# Design review: a two-helix minibinder against a DUF3168 domain-containing protein

The target is a DUF3168 domain-containing protein from *Desulfovibrio*.

Target sequence: MILELLTELEVFLQQALATVPLPSPERGAGELAPARVFLGAIPRTTEEHKAFPCAVLRWQKGEDTEEDSSETVDILLGVYSPAGLDIAETWIAVLVGRLRRLLLEHRCLGKWEMELPLTSAKPDPEKQQERFHIATISTQWRRTLPSDPVMEA

Starting binder, 64 residues: MTDEQLEWLKNMVKNLIKTWPTQDKAELRIVLASVKRNVAGQPEKAAEILRLVKELEDLLDASS

Co-folded model of the target and the binder:
């Protein structure tokens, strides 16, 4: 069930972010690229220029009851800004605004319905890097579980 | 602001001008306002950047 949700979210993010070219450290000065979408975590390696700009889907928590399943998935947005320029805050605001709008307008992905509240946040300021900025959108999803007619028959 | 930072911003605005028809106009205006804020203390050194920003703003206005 979580893989189905993550696949739906991956397609959603790829489509939502395809038309937002973002600053890219990997290409030449001032070059832009659409965000790359990753499932899981950004590696904590020294390959920051290969990961940014990015969106990362990170599963956080799941719960099954007799009637439904719920899943918590974070969307981590990674934005590059060269040192001494104050543009990452603007690009983060653009991305968070777009994703919040689309998620609030399209609350269903396949069999999953997004629950409110929809929250977004940046990490503690002392953990932000000068050139590589992160913001998180936290999403919660619920679906009903069908009865098992095969077992009952 | 260093010459390197100015060149970076200039190239970014040039790239936005090349790709603007596929982008959201309101989002682009927000980014352009940020560029203007970044160069506000050195308008003479950023004259080309400001010209490019105006060019894109005019394109956005004309497409409304």
């Amino acid at each position: 069930m979580i893989l189905e949700l993550l696949t739906e979210l991956e397609v959603f993010l790829q489509q939502a972010l395809a038309t937002v070219p973002l600053p890219s450290p990997e290409r030449g000065a001032g070059e832009l690229a659409p965000a790359r979408v990753f499932l899981g975590a950004i590696p904590r390696t020294t390959e920051e220029h290969k990961a940014f700009p990015c969106a990362v889907l990170r599963w956080q928590k799941g719960e099954d009851t007799e009637e439904d399943s719920s899943e918590t998935v974070d969307i981590l947005l990674g934005v590059y800004s060269p040192a001494g320029l104050d543009i990452a805050e603007t690009w983060i605001a653009v991305l968070v605004g777009r994703l919040r709008r689309l998620l609030l307008e399209h609350r269903c992905l396949g069999k999953w319905e997004m629950e409110l509240p929809l929250t977004s946040a940046k990490p503690d300021p002392e953990k932000q890097q000068e050139r590589f900025h992160i913001a998180t959108i936290s999403t919660q999803w619920r679906r009903t579980l069908p009865s098992d007619p095969v077992m009952e028959a | 602001m260093t010459d390197e930072q100015l060149e970076w911003l200039k190239n970014m605005v040039k790239n936005l001008i090349k790709t603007w028809p596929t982008q959201d106009k309101a989002e682009l205006r927000i980014v352009l306002a940020s560029v203007k804020r970044n160069v506000a203390g050195q308008p003479e050194k950023a004259a080309e950047i400001l010209r490019l920003v105006k060019e894109l703003e005019d394109l956005l206005d004309a497409s409304s």

Everything said here about structure or binding was computed, and none of it has been measured.

## The loop between the helices and the end of helix 1

Q23M was likely an improvement. Position 23 lies in the loop joining the binder's two helices, where the original glutamine packed against the target's Pro21. Methionine kept that contact and added one with the target's Trp91. Its greasier side chain probably suits a proline and an aromatic ring better than a polar amide does. Met23 became part of the template.

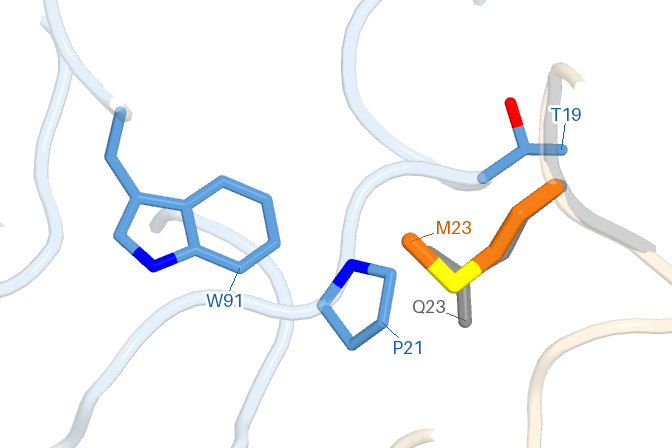
Close-up of Q23M, with the old side chain in gray, the new one in orange and the target's Thr19, Pro21 and Trp91 in blue. Here and below, any dashes link polar atoms that lie close in one sampled model; only those that persist from model to model count as bonds in the text.

Per the model, T22S probably did not alter affinity for the target. Thr22 sits at the end of helix 1 and only grazed the target's Thr19, and serine did the same. The mutation removed one methyl group from a side chain with little to do at the interface, which may be why nothing changed. The template kept threonine.

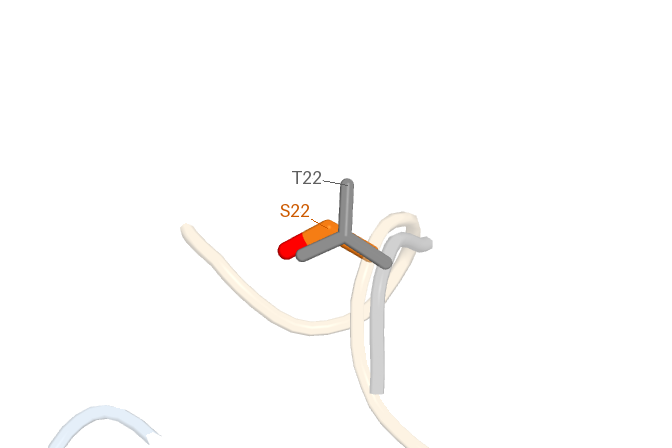
Close-up of T22S; no target residue is close enough to be drawn.

## Helix 2 beside the target's arginines

The outcome of E27K was a large predicted loss of binding to the target. Glu27, on helix 2, packed on the target's Val94 and formed a salt bridge with its Arg98. Lysine still touched both residues, but the salt bridge was gone and a positive charge now sat close to Arg101 as well. Repulsion between like charges is the likely reason. Elsewhere, binder Asn38 exchanged a hydrogen bond to the Asp86 side chain for one to its backbone, and Met12 lost its contact with Ile87. Glu27 stayed.

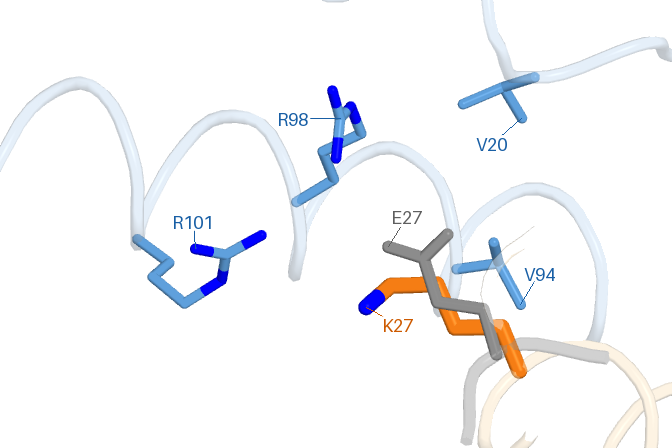
Close-up of E27K, with the target's Val20, Val94, Arg98 and Arg101.

S34Y was evaluated next. This binder was predicted to bind about as strongly as the template. Ser34, further along helix 2, made a hydrogen bond to the target's Thr90 and packed against it. Tyrosine reached more of the target: it packed on Asp86, Ile87 and Thr90, and hydrogen-bonded to the Asp86 side chain and to the backbone of Asp86 and Ile87. Asn38 lost its own bond to Asp86, and Trp8 no longer touched Tyr80. Those losses may have offset the gains, though the contacts do not settle it. Serine was retained.

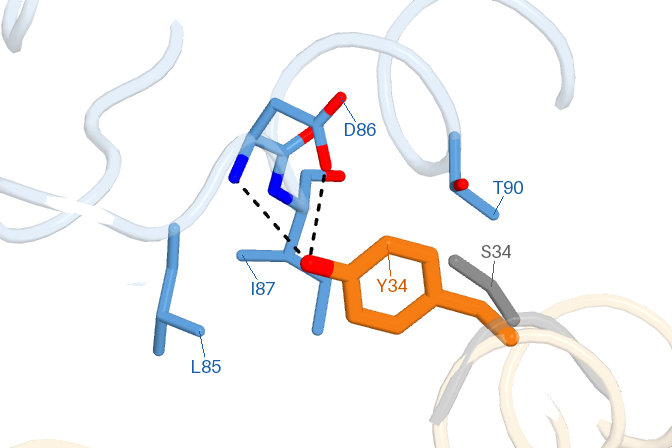
Close-up of S34Y, with the target's Leu85, Asp86, Ile87 and Thr90.

The E27L variant was predicted to bind the target far worse. Leucine held on to Val94 but could not replace the salt bridge that Glu27 made with the target's Arg98. An uncharged side chain beside arginines gives up a favorable attraction, which probably explains the result. The template again kept glutamate.

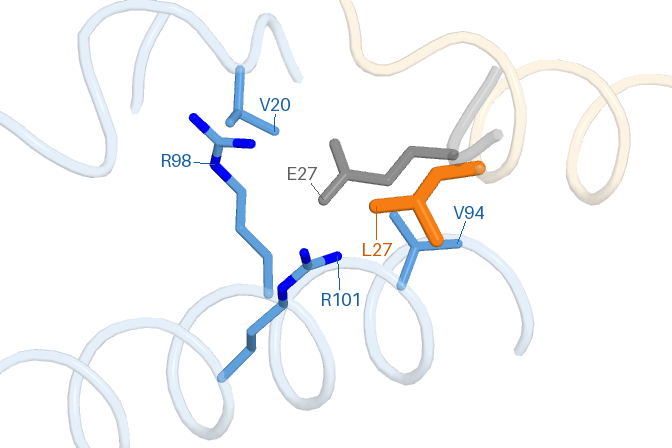
Close-up of E27L, with the target's Val20, Val94, Arg98 and Arg101.

## Helix 1 across Leu85 and Ile87

Against the template, the L9F variant was predicted to tie on affinity. Leu9, on helix 1, packed on the target's Leu85. Phenylalanine kept that contact and reached Ile87, while neighboring Trp8 lost its touch on Tyr80. One greasy side chain had replaced another in a greasy spot, so a small effect is unsurprising. Leu9 remained.

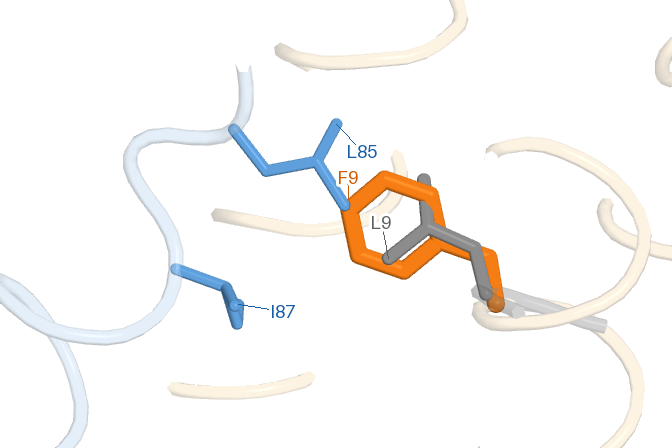
Close-up of L9F, with the target's Leu85 and Ile87.

W8F was likely an improvement. Trp8, also on helix 1, packed on a broad patch of the target: Pro23, Ala29, Gly30, Tyr80, Pro82, Leu85 and Ile87. Phenylalanine held all of these and added Ser81. Around it, binder Glu4 gained a salt bridge with the target's Arg131, Met12 a backbone-to-backbone hydrogen bond with Gly30, and Asn15 a hydrogen bond to Glu31. A few contacts made by Met1, Gln5 and Met12 were lost. The smaller aromatic ring may simply fit this patch with less crowding. Phe8 joined Met23 in the template.

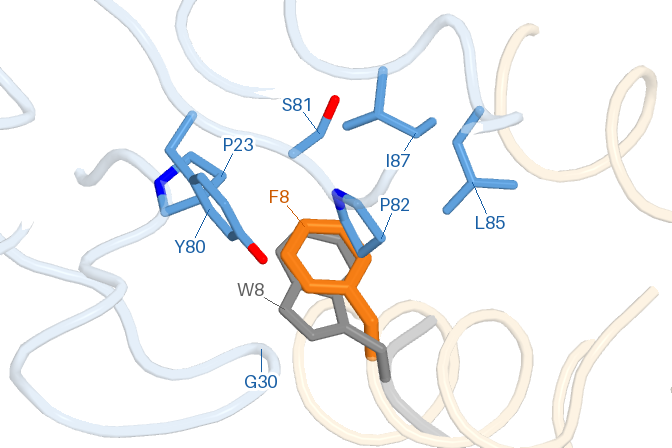
Close-up of W8F, with the target's Pro23, Gly30, Tyr80, Ser81, Pro82, Leu85 and Ile87.

## Position 27 and the middle of helix 1

Per the model, E27W probably lowered affinity for the target by a wide margin. Glu27 still packed on Val94 and Arg98 and kept its salt bridge with Arg98. Tryptophan lost both contacts with Arg98, yet touched Val20, Pro21, Leu22, Trp91, Val94 and Leu95 and hydrogen-bonded to the backbone of Pro21. The salt bridge between binder Glu4 and Arg131 also disappeared. The added contact area apparently did not make up for the lost charge pairing. Glu27 was kept.

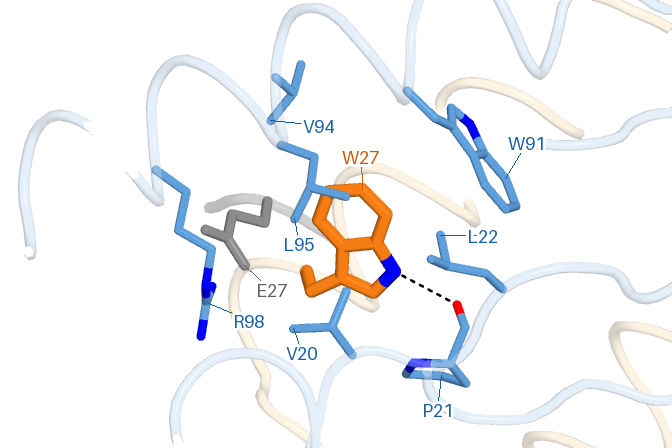
Close-up of E27W, with the target's Val20, Pro21, Leu22, Trp91, Val94, Leu95 and Arg98.

The outcome of E27Q was another large predicted loss of binding to the target. Glutamine is nearly the same size as glutamate but carries no charge. It still packed on the target's Val94, while the packing and the salt bridge with Arg98 were both gone. Because the two side chains are so alike in size, this variant points to the negative charge itself as what matters. The template did not change.

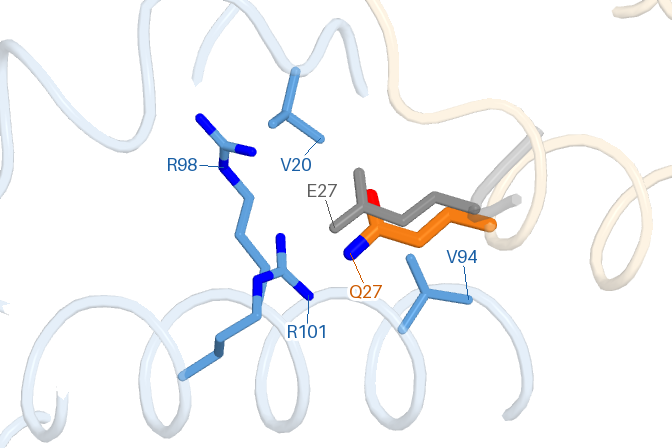
Close-up of E27Q, with the target's Val20, Val94, Arg98 and Arg101.

M12E was evaluated next. This binder was predicted to bind more weakly than the template. Met12, in the middle of helix 1, packed on the target's Ile87 and shared a backbone-to-backbone hydrogen bond with Gly30. Glutamate lost both and gained a hydrogen bond to Trp91, while Asn15 lost its bond to Glu31. A charged side chain is probably a poor replacement for a greasy one next to isoleucine. Methionine stayed.

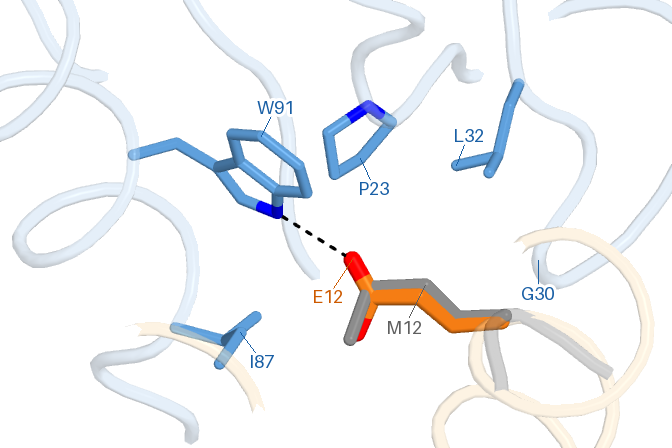
Close-up of M12E, with the target's Pro23, Gly30, Leu32, Ile87 and Trp91.

The F8Y variant was predicted to bind the target worse. Tyrosine differs from Phe8 by a single hydroxyl, yet contacts with the target's Pro23, Ser81 and Ile87 were lost, along with the salt bridge between Glu4 and Arg131. Met1 and Gln5 picked up contacts with Leu85 and Gly84. The extra polar group probably sits uneasily in a largely greasy patch. Phe8 was retained.

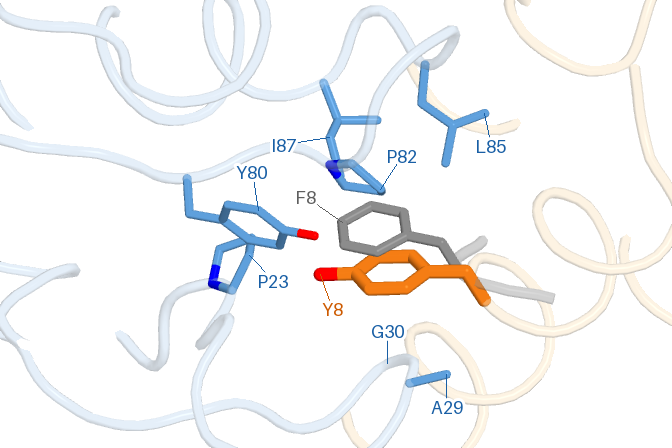
Close-up of F8Y, with the target's Pro23, Ala29, Gly30, Tyr80, Pro82, Leu85 and Ile87.

## The loop again, and helix 1 facing Gly30 and Glu31

Against the template, the M23W variant was predicted to lose heavily on affinity. Met23 packed on the target's Pro21 and Trp91; tryptophan kept both and added Val20. Other parts of the binder paid for it: Met12 lost its backbone bond with Gly30, Leu9 its contact with Ile87, and Thr19 its contact with Pro21. The larger side chain may be too bulky to fit without disturbing its surroundings. Met23 remained.

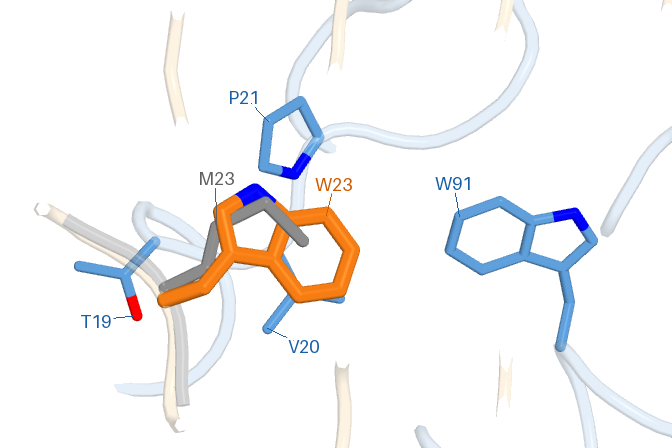
Close-up of M23W, with the target's Thr19, Val20, Pro21 and Trp91.

N15L was likely a setback. Asn15, on helix 1, hydrogen-bonded to the backbone of the target's Gly30 and to Glu31, and packed on Leu32. Leucine packed on Glu31 and Leu32 but cannot form side-chain hydrogen bonds, so both were lost. Phe8 and Asn11 also let go of Gly30. The missing polar contacts are the probable cause. The template kept asparagine.

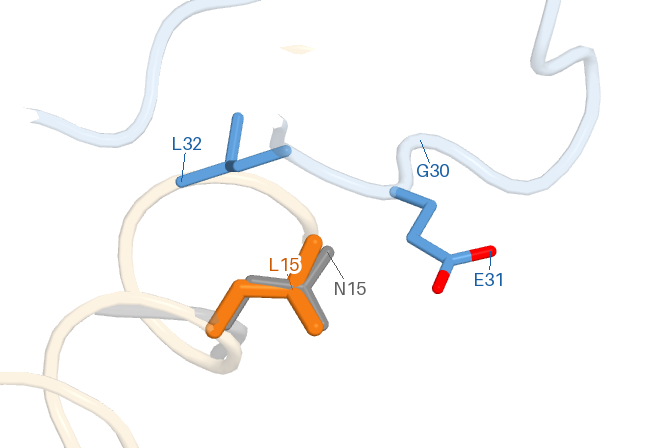
Close-up of N15L, with the target's Gly30, Glu31 and Leu32.

## Helix 2 facing Trp91 and Val94

Per the model, I30V probably did not alter affinity for the target. Ile30, on helix 2, packed on the target's Val94, and valine did too. The change trims one carbon and keeps the greasy character, in line with the small effect. Isoleucine stayed in place.

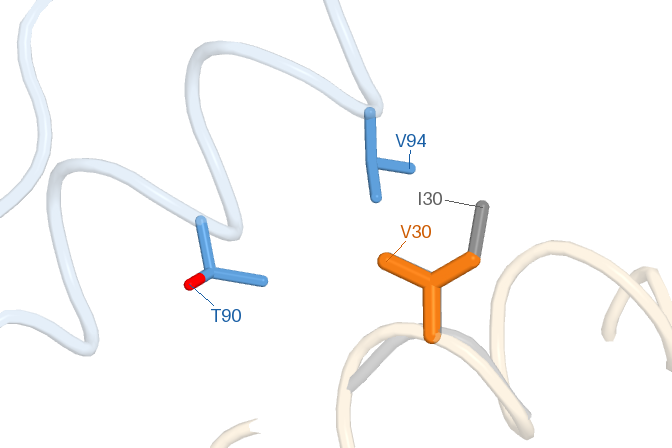
Close-up of I30V, with the target's Thr90 and Val94.

The outcome of V31F was a large predicted loss of binding to the target. Val31, the next residue on helix 2, packed on the target's Trp91. Phenylalanine kept that contact and added Ile87, but Glu4 lost its salt bridge with Arg131, Phe8 its contact with Ser81, and Leu9 its contact with Ile87. The added bulk may have strained the fit between the two proteins. Valine was kept.

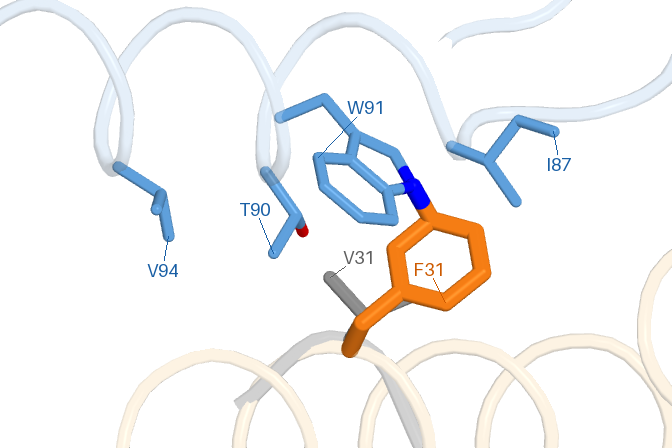
Close-up of V31F, with the target's Ile87, Thr90, Trp91 and Val94.

E27K was then evaluated again, this time with Phe8 in the template. This binder was predicted to bind far more weakly than the template. Lysine touched Val94 and Arg98 but replaced the salt bridge with a pairing of like charges, the same likely fault as before. Leu9, Thr19 and Ile30 each lost a contact as well. Glu27 stayed.

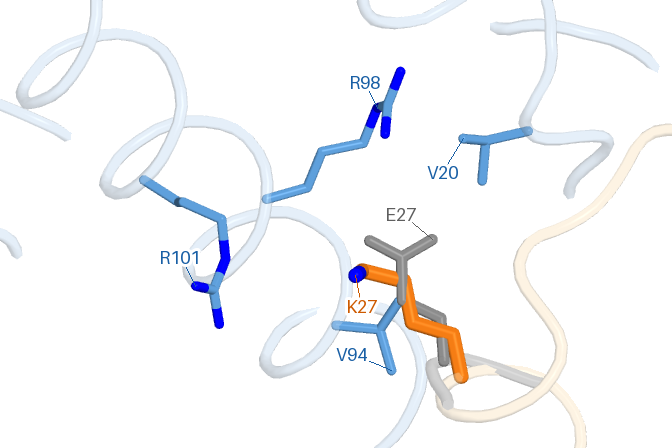
Close-up of E27K on the updated template, with the target's Val20, Val94, Arg98 and Arg101.

## Asn15, Glu7 and Ser34

The N15F variant was predicted to bind the target worse. Like leucine, phenylalanine packed on the target's Glu31 and Leu32 but lost the hydrogen bonds to Gly30 and Glu31. Met12's backbone bond with Gly30 went too. Losing the polar side chain again seems the likeliest reason. Asparagine was retained.

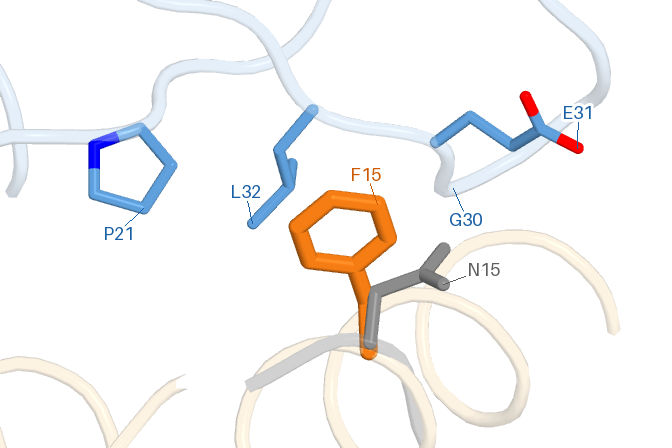
Close-up of N15F, with the target's Pro21, Gly30, Glu31 and Leu32.

Against the template, the E7D variant was predicted to tie on affinity. Glu7, on helix 1, just brushed the target's Ala29, and the shorter aspartate made no steady contact. The charge was unchanged and little contact was at stake. Glu7 remained.

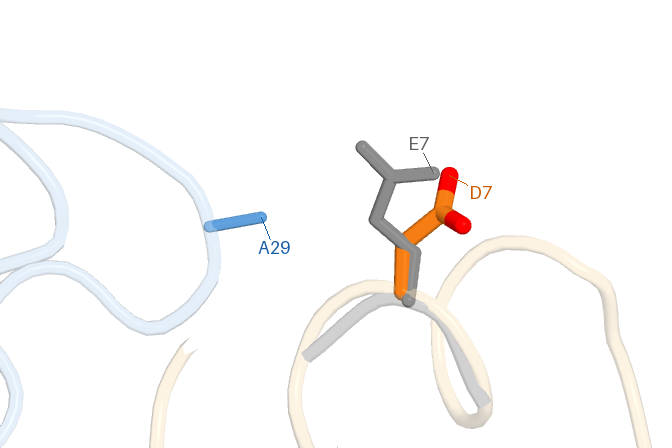
Close-up of E7D, with the target's Ala29.

S34A was likely a wash. Ser34 hydrogen-bonded to the target's Asp86 and Thr90 and packed on Thr90; alanine kept only the packing. Those hydrogen bonds therefore seem to add little to predicted affinity. The template kept serine.

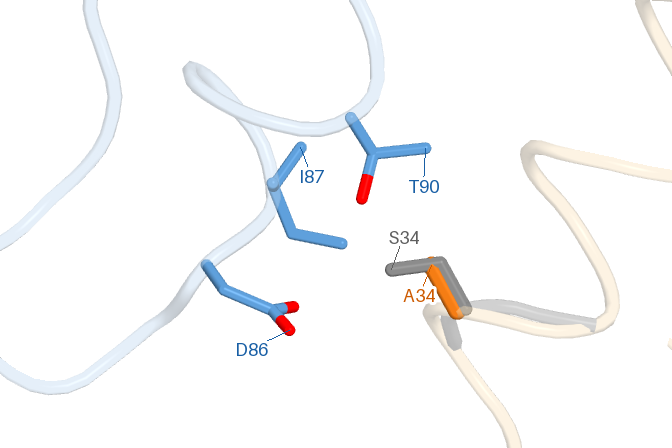
Close-up of S34A, with the target's Asp86, Ile87 and Thr90.

## The best design

The best design carries two mutations, Q23M and W8F, and was predicted to bind far better than the starting binder.

Final binder: MTDEQLEFLKNMVKNLIKTWPTMDKAELRIVLASVKRNVAGQPEKAAEILRLVKELEDLLDASS

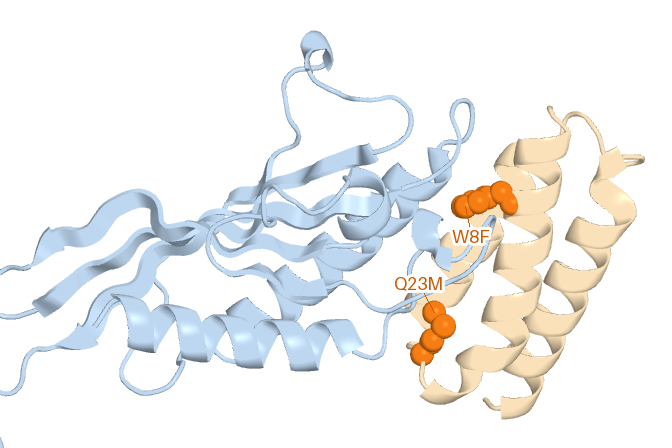
The whole final complex, with the target in pale blue, the binder in pale orange and the side chains that differ from the start as orange spheres.

## What this target wants from a binder

The predictions most clearly favor a negative charge at position 27, facing the target's Arg98 and Arg101. Lysine, leucine, glutamine and tryptophan all fared far worse there, whether or not they gained other contacts.

At position 8, facing the patch from Pro23 to Ile87, they favor phenylalanine over both the larger tryptophan and the more polar tyrosine. In the loop, position 23 wants a flexible, greasy side chain against Pro21 and Trp91: methionine did better than glutamine, and tryptophan did far worse. Position 31, against Trp91, favors a compact valine over phenylalanine.

Position 15 wants a side chain that can hydrogen-bond to Gly30 and Glu31, which neither leucine nor phenylalanine can do. Position 12 favors methionine over glutamate near Ile87, though only that one substitution was examined.

Positions 7, 9, 22, 30 and 34 tolerated the changes made to them, so they offer some freedom. The main things to avoid are losing the charge at 27, adding bulk at 23 or 31, and judging a mutation by its new contacts alone: several variants touched more of the target at the mutated position and were still predicted to bind worse.